# Nanobody mutants against a plasmid stabilization system protein

A proline at the start of a helix marks this site on the target, a bacterial plasmid stabilization system protein. Around it lie a phenylalanine on the same helix, the preceding strand and an acidic C-terminal stretch.

Target sequence: MYRVVIQPTAFKLLKEISDRRILKKISDRIDKLKESPEIQGKPLLGELDGYYSVRAVGQRYRIIYAIEQAQVTVMIVALGIRKDGSKQDVYALAKKLLRLGLLDESEEDQDDD

Starting nanobody (VHH) sequence: EVQLLESGGGLVQPGGSLRLSCAASGFTVRSYLMSWVRQAPGKGPEWVSAIGSLSKETDYADSVKGRFTISRDNSKNTLYLQMNSLRAEDTAVYYCAKWLYSGGDFDEYRGQGTLVTVSS

All structures and changes in binding are computed, and none has been checked by measurement. Numbering is sequential along each chain and follows no antibody scheme. Every mutation is in the binder, and each mutant is made from, and compared with, the best design so far.

## L33W

Binder Leu33, in CDR1, rests against target Pro8 and Phe11. With tryptophan in its place, computed binding goes down sharply. The mutant cannot be placed reliably on the target, possibly because the indole is too large for this space.

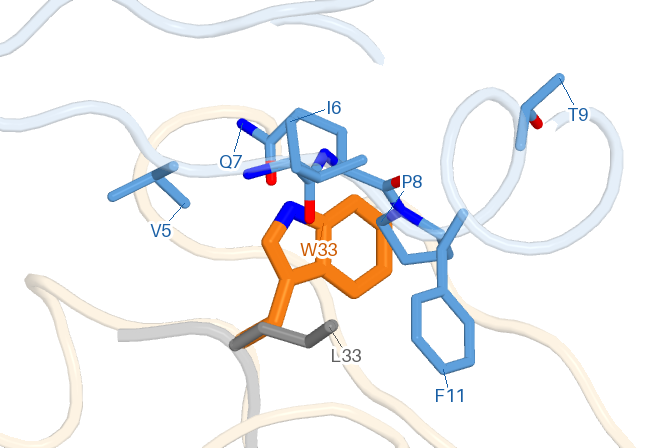
L33W is laid onto the earlier pose near target Pro8 and Phe11, with the old side chain gray, the new one orange and target residues blue. The close-ups each come from a single predicted structure, whose polar contacts are dashed; the text follows the consensus of the predictions, so the two can differ.

## Y101R

In CDR3, binder Tyr101 lies against target Val4, Ile6 and Ile30. Arginine is predicted to be tolerated, with no clear gain, so tyrosine stays. Arg101 touches target Ser27, hydrogen-bonds to its backbone and forms a salt bridge with Asp31. These polar contacts may offset the lost hydrophobic packing.

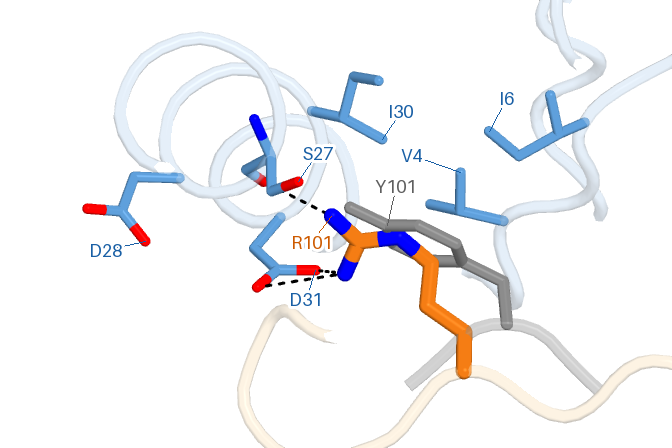
Y101R is shown with target Val4, Ile6, Ser27, Ile30 and Asp31.

## E57T

Binder Glu57, in CDR2, contacts target Pro8, Thr9 and Leu102. It hydrogen-bonds to both the side chain and backbone of Thr9, and pairs its own backbone with that of Leu102. Threonine is predicted to be severely damaging. No dependable pose emerges, and the short, branched side chain may be unable to reach Thr9.

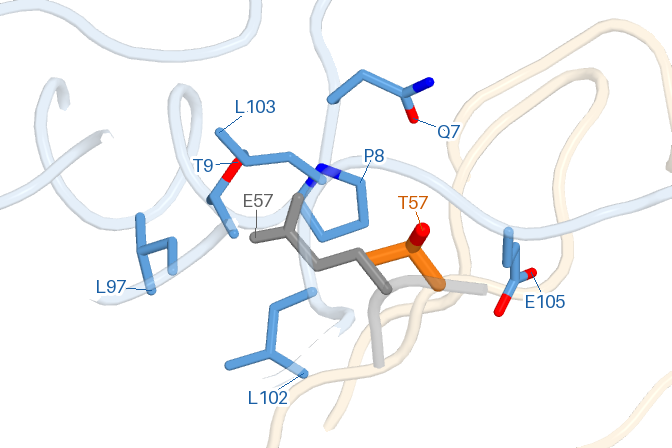
E57T is shown beside target Pro8, Thr9 and Leu102.

## S55T

Binder Ser55, in CDR2, touches target Leu103 and Asp104. Threonine is computed to be favorable and is carried forward. Thr55 keeps the Leu103 contact and trades Asp104 for target Met75, so its added methyl group plausibly suits a nonpolar patch.

Neighboring changes may also contribute. Binder Arg30 and the Leu54 backbone gain hydrogen bonds to target Ser106, and binder Lys56 meets target Asp104. Target Glu105 loses its packing with binder Arg30 and its polar links to framework residues Arg72 and Asn74.

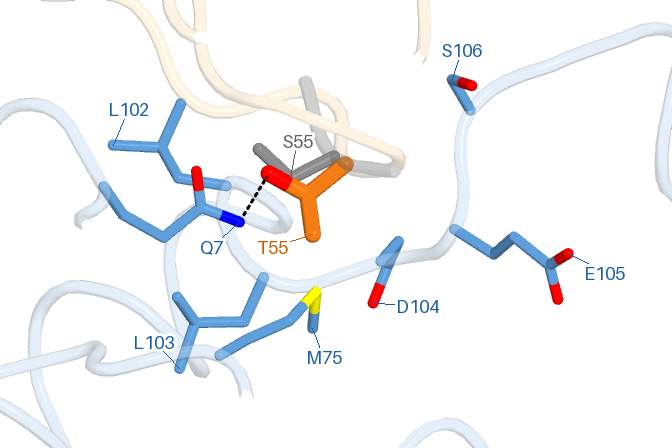
S55T is shown with target Met75, Leu103, Asp104 and Ser106.

## S53A

Binder Ser53, also in CDR2, sits against target Val5 and makes a backbone hydrogen bond to target Gln7. Computed binding goes up with alanine, which joins S55T in the best design so far. The contacts are unchanged and do not explain the gain, although removing a hydroxyl beside valine may lower the cost of shedding water.

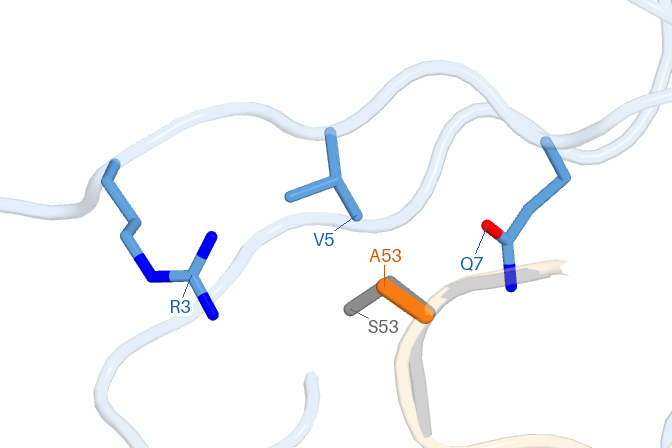
S53A is shown near target Arg3, Val5 and Gln7.

## L100V/F106I

In the binder's CDR3, Leu100 has no lasting target contact, while Phe106 meets target Ile6, Phe11 and Leu14. The pair of mutations is predicted to be advantageous, and both are kept. Val100 makes no steady contact either, and Ile106 retains Ile6 and Phe11 but leaves Leu14. Binder Tyr101 gains contact with target Asp31. Smaller side chains may let the loop settle better, but neither mutation can be credited alone.

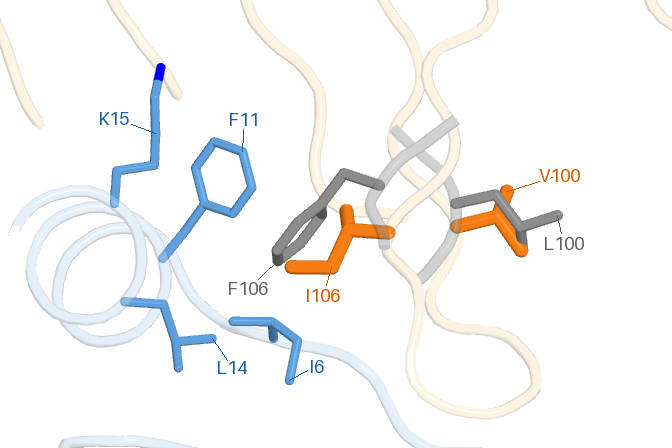
L100V/F106I is shown with target Ile6, Phe11 and Leu14.

## T55R/E57W

Binder Thr55 now hydrogen-bonds to target Gln7 besides touching Met75 and Leu103, and binder Glu57 engages target Pro8, Thr9 and Leu102. By the model, this mutant is less likely to bind, and it is set aside. Arg55 keeps Met75 and forms a salt bridge with target Glu68, while Trp57 lies against target Gln7, Tyr51, Val77 and Leu103. The new contacts apparently fail to repay the lost hydrogen bonds.

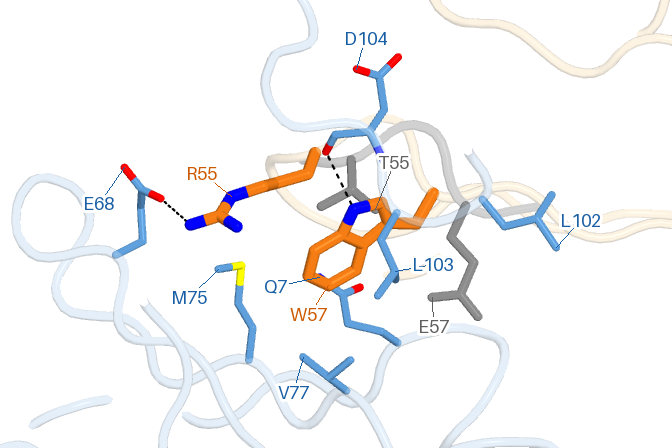
T55R/E57W is shown with target Gln7, Glu68, Met75, Val77 and Leu103.

## D105N/I106L

Binder Asp105 has no persistent partner on the target, and its CDR3 neighbor Ile106 touches target Ile6 and Phe11. Together the mutations are computed to be unfavorable, and neither is kept. Asn105 gains no partner and Leu106 touches the same residues, but binder Glu57 loses its packing and backbone bond with target Leu102. Either the lost charge or the altered branching might shift how the binder sits.

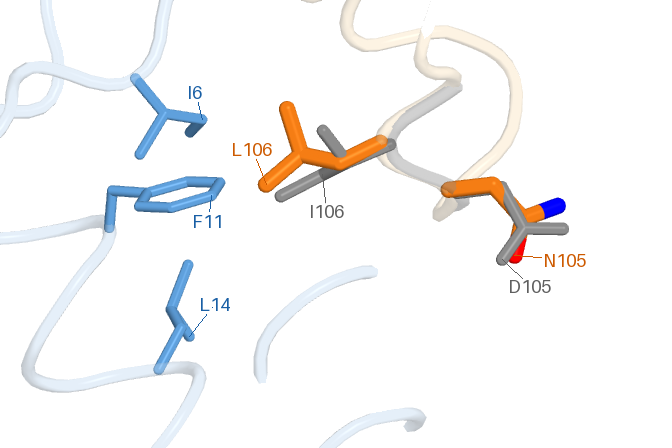
D105N/I106L is shown beside target Ile6, Phe11 and Leu14.

## E57Y

Tyrosine replaces binder Glu57, which hydrogen-bonds to target Thr9 and touches Pro8 and Leu102. The mutation is predicted to be very harmful. Tyr57 keeps the backbone bond to Leu102 and spreads over target Gln7, Pro8, Thr9, Leu97, Leu102 and Leu103, while binder Leu54 loses target Met75. The Thr9 hydrogen bonds disappear, suggesting that they matter more than broad packing.

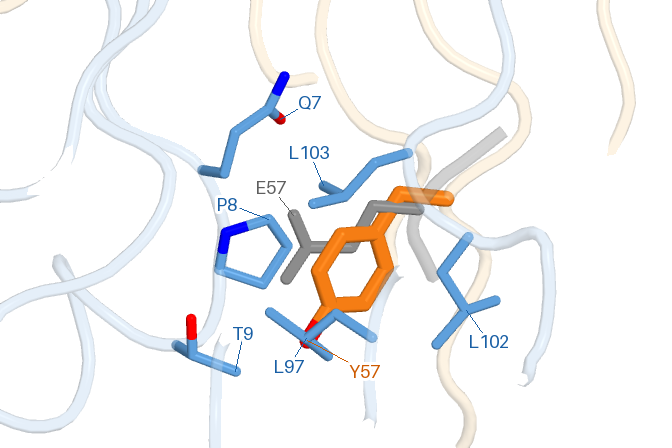
E57Y is shown with target Gln7, Pro8, Thr9, Leu97 and Leu102.

## A50E

Binder Ala50, at the start of CDR2, touches target Pro8. Glutamate makes the design far less likely to bind, by the model. Glu50 still meets Pro8, and binder Arg30 and Arg72 regain contacts with target Glu105. The probable cost is a larger, charged group pressed against a nonpolar ring with no salt bridge to compensate.

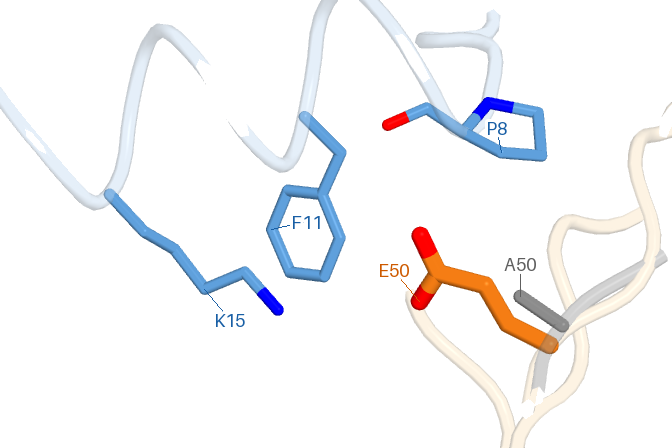
A50E is shown near target Pro8, Phe11 and Lys15.

## L33Y/D59T

Binder Leu33 contacts target Pro8 and Phe11, while binder Asp59, in CDR2, forms a salt bridge with target Lys12. Computed binding goes down steeply for this mutant. Tyr33 keeps both partners and adds target Gln7, Thr59 exchanges the salt bridge for contact with Pro8, and binder Ala50 loses Pro8. Crowding near the proline would agree with L33W, although the mutations' effects cannot be separated.

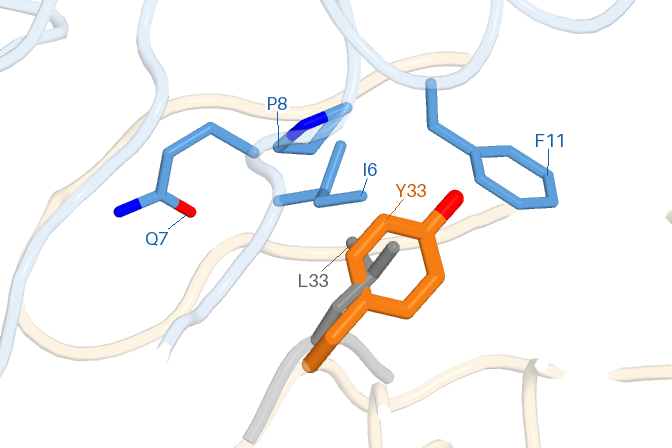
The L33Y mutation is shown with target Gln7, Pro8 and Phe11.

## E57S

Serine takes the place of binder Glu57 against target Pro8, Thr9 and Leu102. The change is computed to be strongly unfavorable. Ser57 makes only a hydrogen bond to the Leu102 backbone, and binder Thr55 loses target Leu103. Serine seems too short to span the site, and a new salt bridge from binder Lys56 to target Asp109 does not make up the loss.

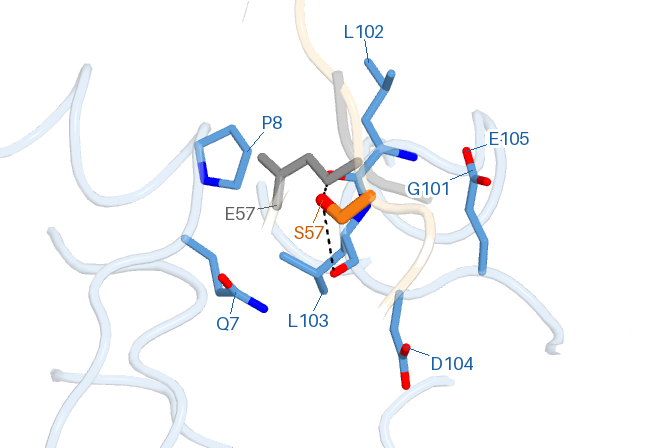
E57S is shown beside target Pro8, Leu102 and Leu103.

## E57L

Leucine puts a nonpolar side chain where binder Glu57 hydrogen-bonds to target Thr9. It is predicted to be highly damaging. Leu57 touches target Gln7, Pro8, Leu97, Leu102 and Leu103 but makes no hydrogen bond to them. Filling the space thus appears to be no substitute for the carboxylate.

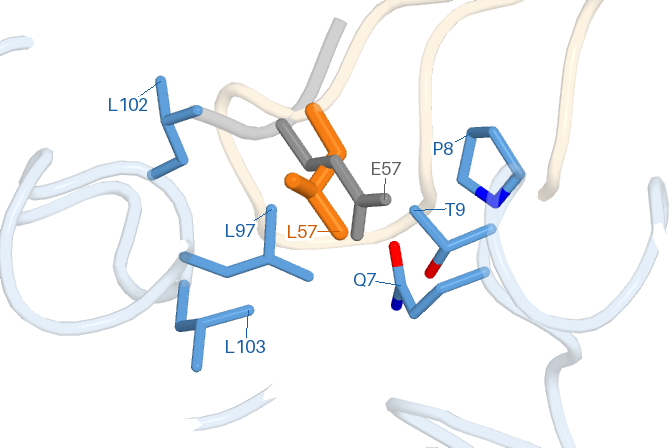
E57L is shown with target Pro8, Thr9, Leu97, Leu102 and Leu103.

## L33V

This mutation shortens binder Leu33, which spans target Pro8 and Phe11. Computed binding goes down, and leucine stays. Val33 reaches only Pro8, and binder Tyr101 loses a hydrogen bond to the backbone of target Ser27. Contacts gained elsewhere with target Arg3 and Glu105 do not compensate. Taken with the aromatic mutants, this suggests that position 33 needs leucine's reach without added bulk.

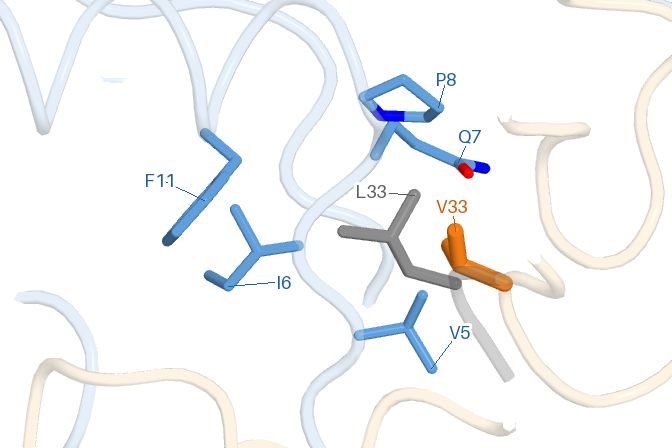
L33V is shown near target Pro8 and Phe11.

## K56R/E57F

Binder Lys56 runs along target Asp104, Glu105 and Ser106, pairing backbones with Asp104, while binder Glu57 holds target Pro8, Thr9 and Leu102. The combination is predicted to be harmful and is dropped. Arg56 keeps Asp104, hydrogen-bonds to the Glu105 backbone and forms a salt bridge with target Glu107. Phe57 packs as tyrosine did, again without hydrogen bonds to Thr9. The loss is milder than for E57Y, perhaps because of the arginine, which is not tested alone.

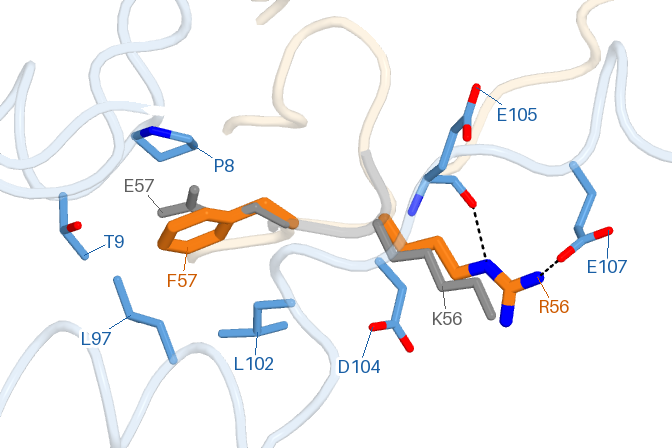
K56R/E57F is shown with target Thr9, Leu102, Asp104, Glu105 and Glu107.

## Y32F

Binder Tyr32, in CDR1, only grazes target Arg3. Phenylalanine is predicted to be harmless but offers no advantage, and it is not adopted. Its contact with Arg3 is equally faint, so the hydroxyl probably contributes little.

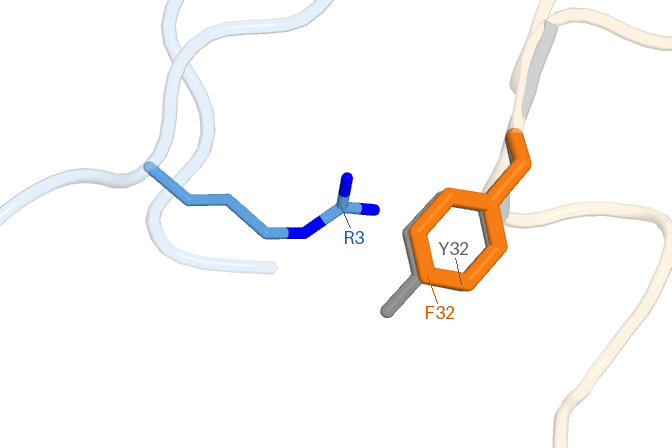
Y32F is shown beside target Arg3.

## G52Q

Binder Gly52, in CDR2, makes glancing contact with target Gln7 and Pro8. With glutamine there, the model finds the design much less likely to bind. It yields no reliable arrangement of the complex. There may be no room for a side chain, or the loop may need a backbone shape that favors glycine.

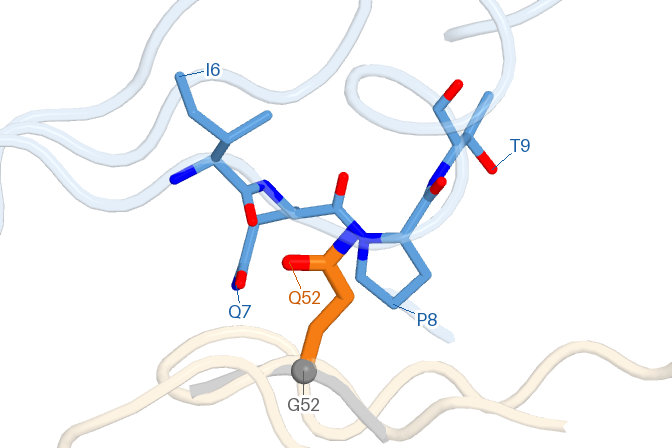
G52Q is laid onto the earlier pose near target Gln7 and Pro8.

## D59Y

Binder Asp59 pairs its charge with target Lys12. With tyrosine, computed binding is essentially unchanged, and aspartate is retained. Tyr59 leans on the same lysine, so packing may stand in for the salt bridge. This tolerance hints that losing the bridge is not the main problem in L33Y/D59T.

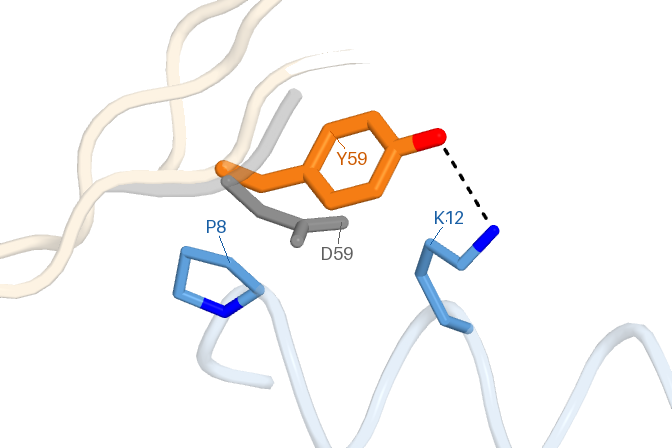
D59Y is shown with target Pro8 and Lys12.

## S53A/S55T/L100V/F106I

The best design overall carries S53A/S55T/L100V/F106I. Its computed binding is far above that of the starting design, and its interface is predicted with confidence.

Final sequence: EVQLLESGGGLVQPGGSLRLSCAASGFTVRSYLMSWVRQAPGKGPEWVSAIGALTKETDYADSVKGRFTISRDNSKNTLYLQMNSLRAEDTAVYYCAKWVYSGGDIDEYRGQGTLVTVSS

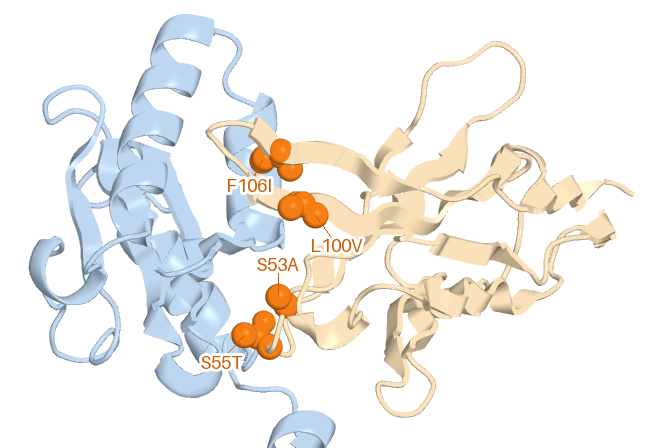
The final complex is shown with the target pale blue, the binder pale orange and the side chains of S53A/S55T/L100V/F106I as orange spheres.

## What this target wants from a binder

The predictions favor a close fit around target Pro8 and Phe11, with leucine at binder position 33 and the small Ala50 and Gly52 nearby. They also favor glutamate at binder position 57, the only residue tried there that is seen to hydrogen-bond to target Thr9. A carboxylate generally suits the first turn of a helix, where backbone NH groups lack partners.

Elsewhere in CDR2, the model prefers binder Ala53 against target Val5, and binder Thr55 against target Met75 and Leu103. In CDR3 it favors Val100 together with Ile106, the latter lying on target Ile6 and Phe11. There is more latitude at binder positions 32, 59 and 101, which accept phenylalanine, tyrosine and arginine, respectively.

The binder changes to avoid, by these predictions, are aromatic or shorter residues at 33, glutamate at 50, glutamine at 52, the D105N/I106L pair, and replacement of Glu57, even by a residue that touches more of the target.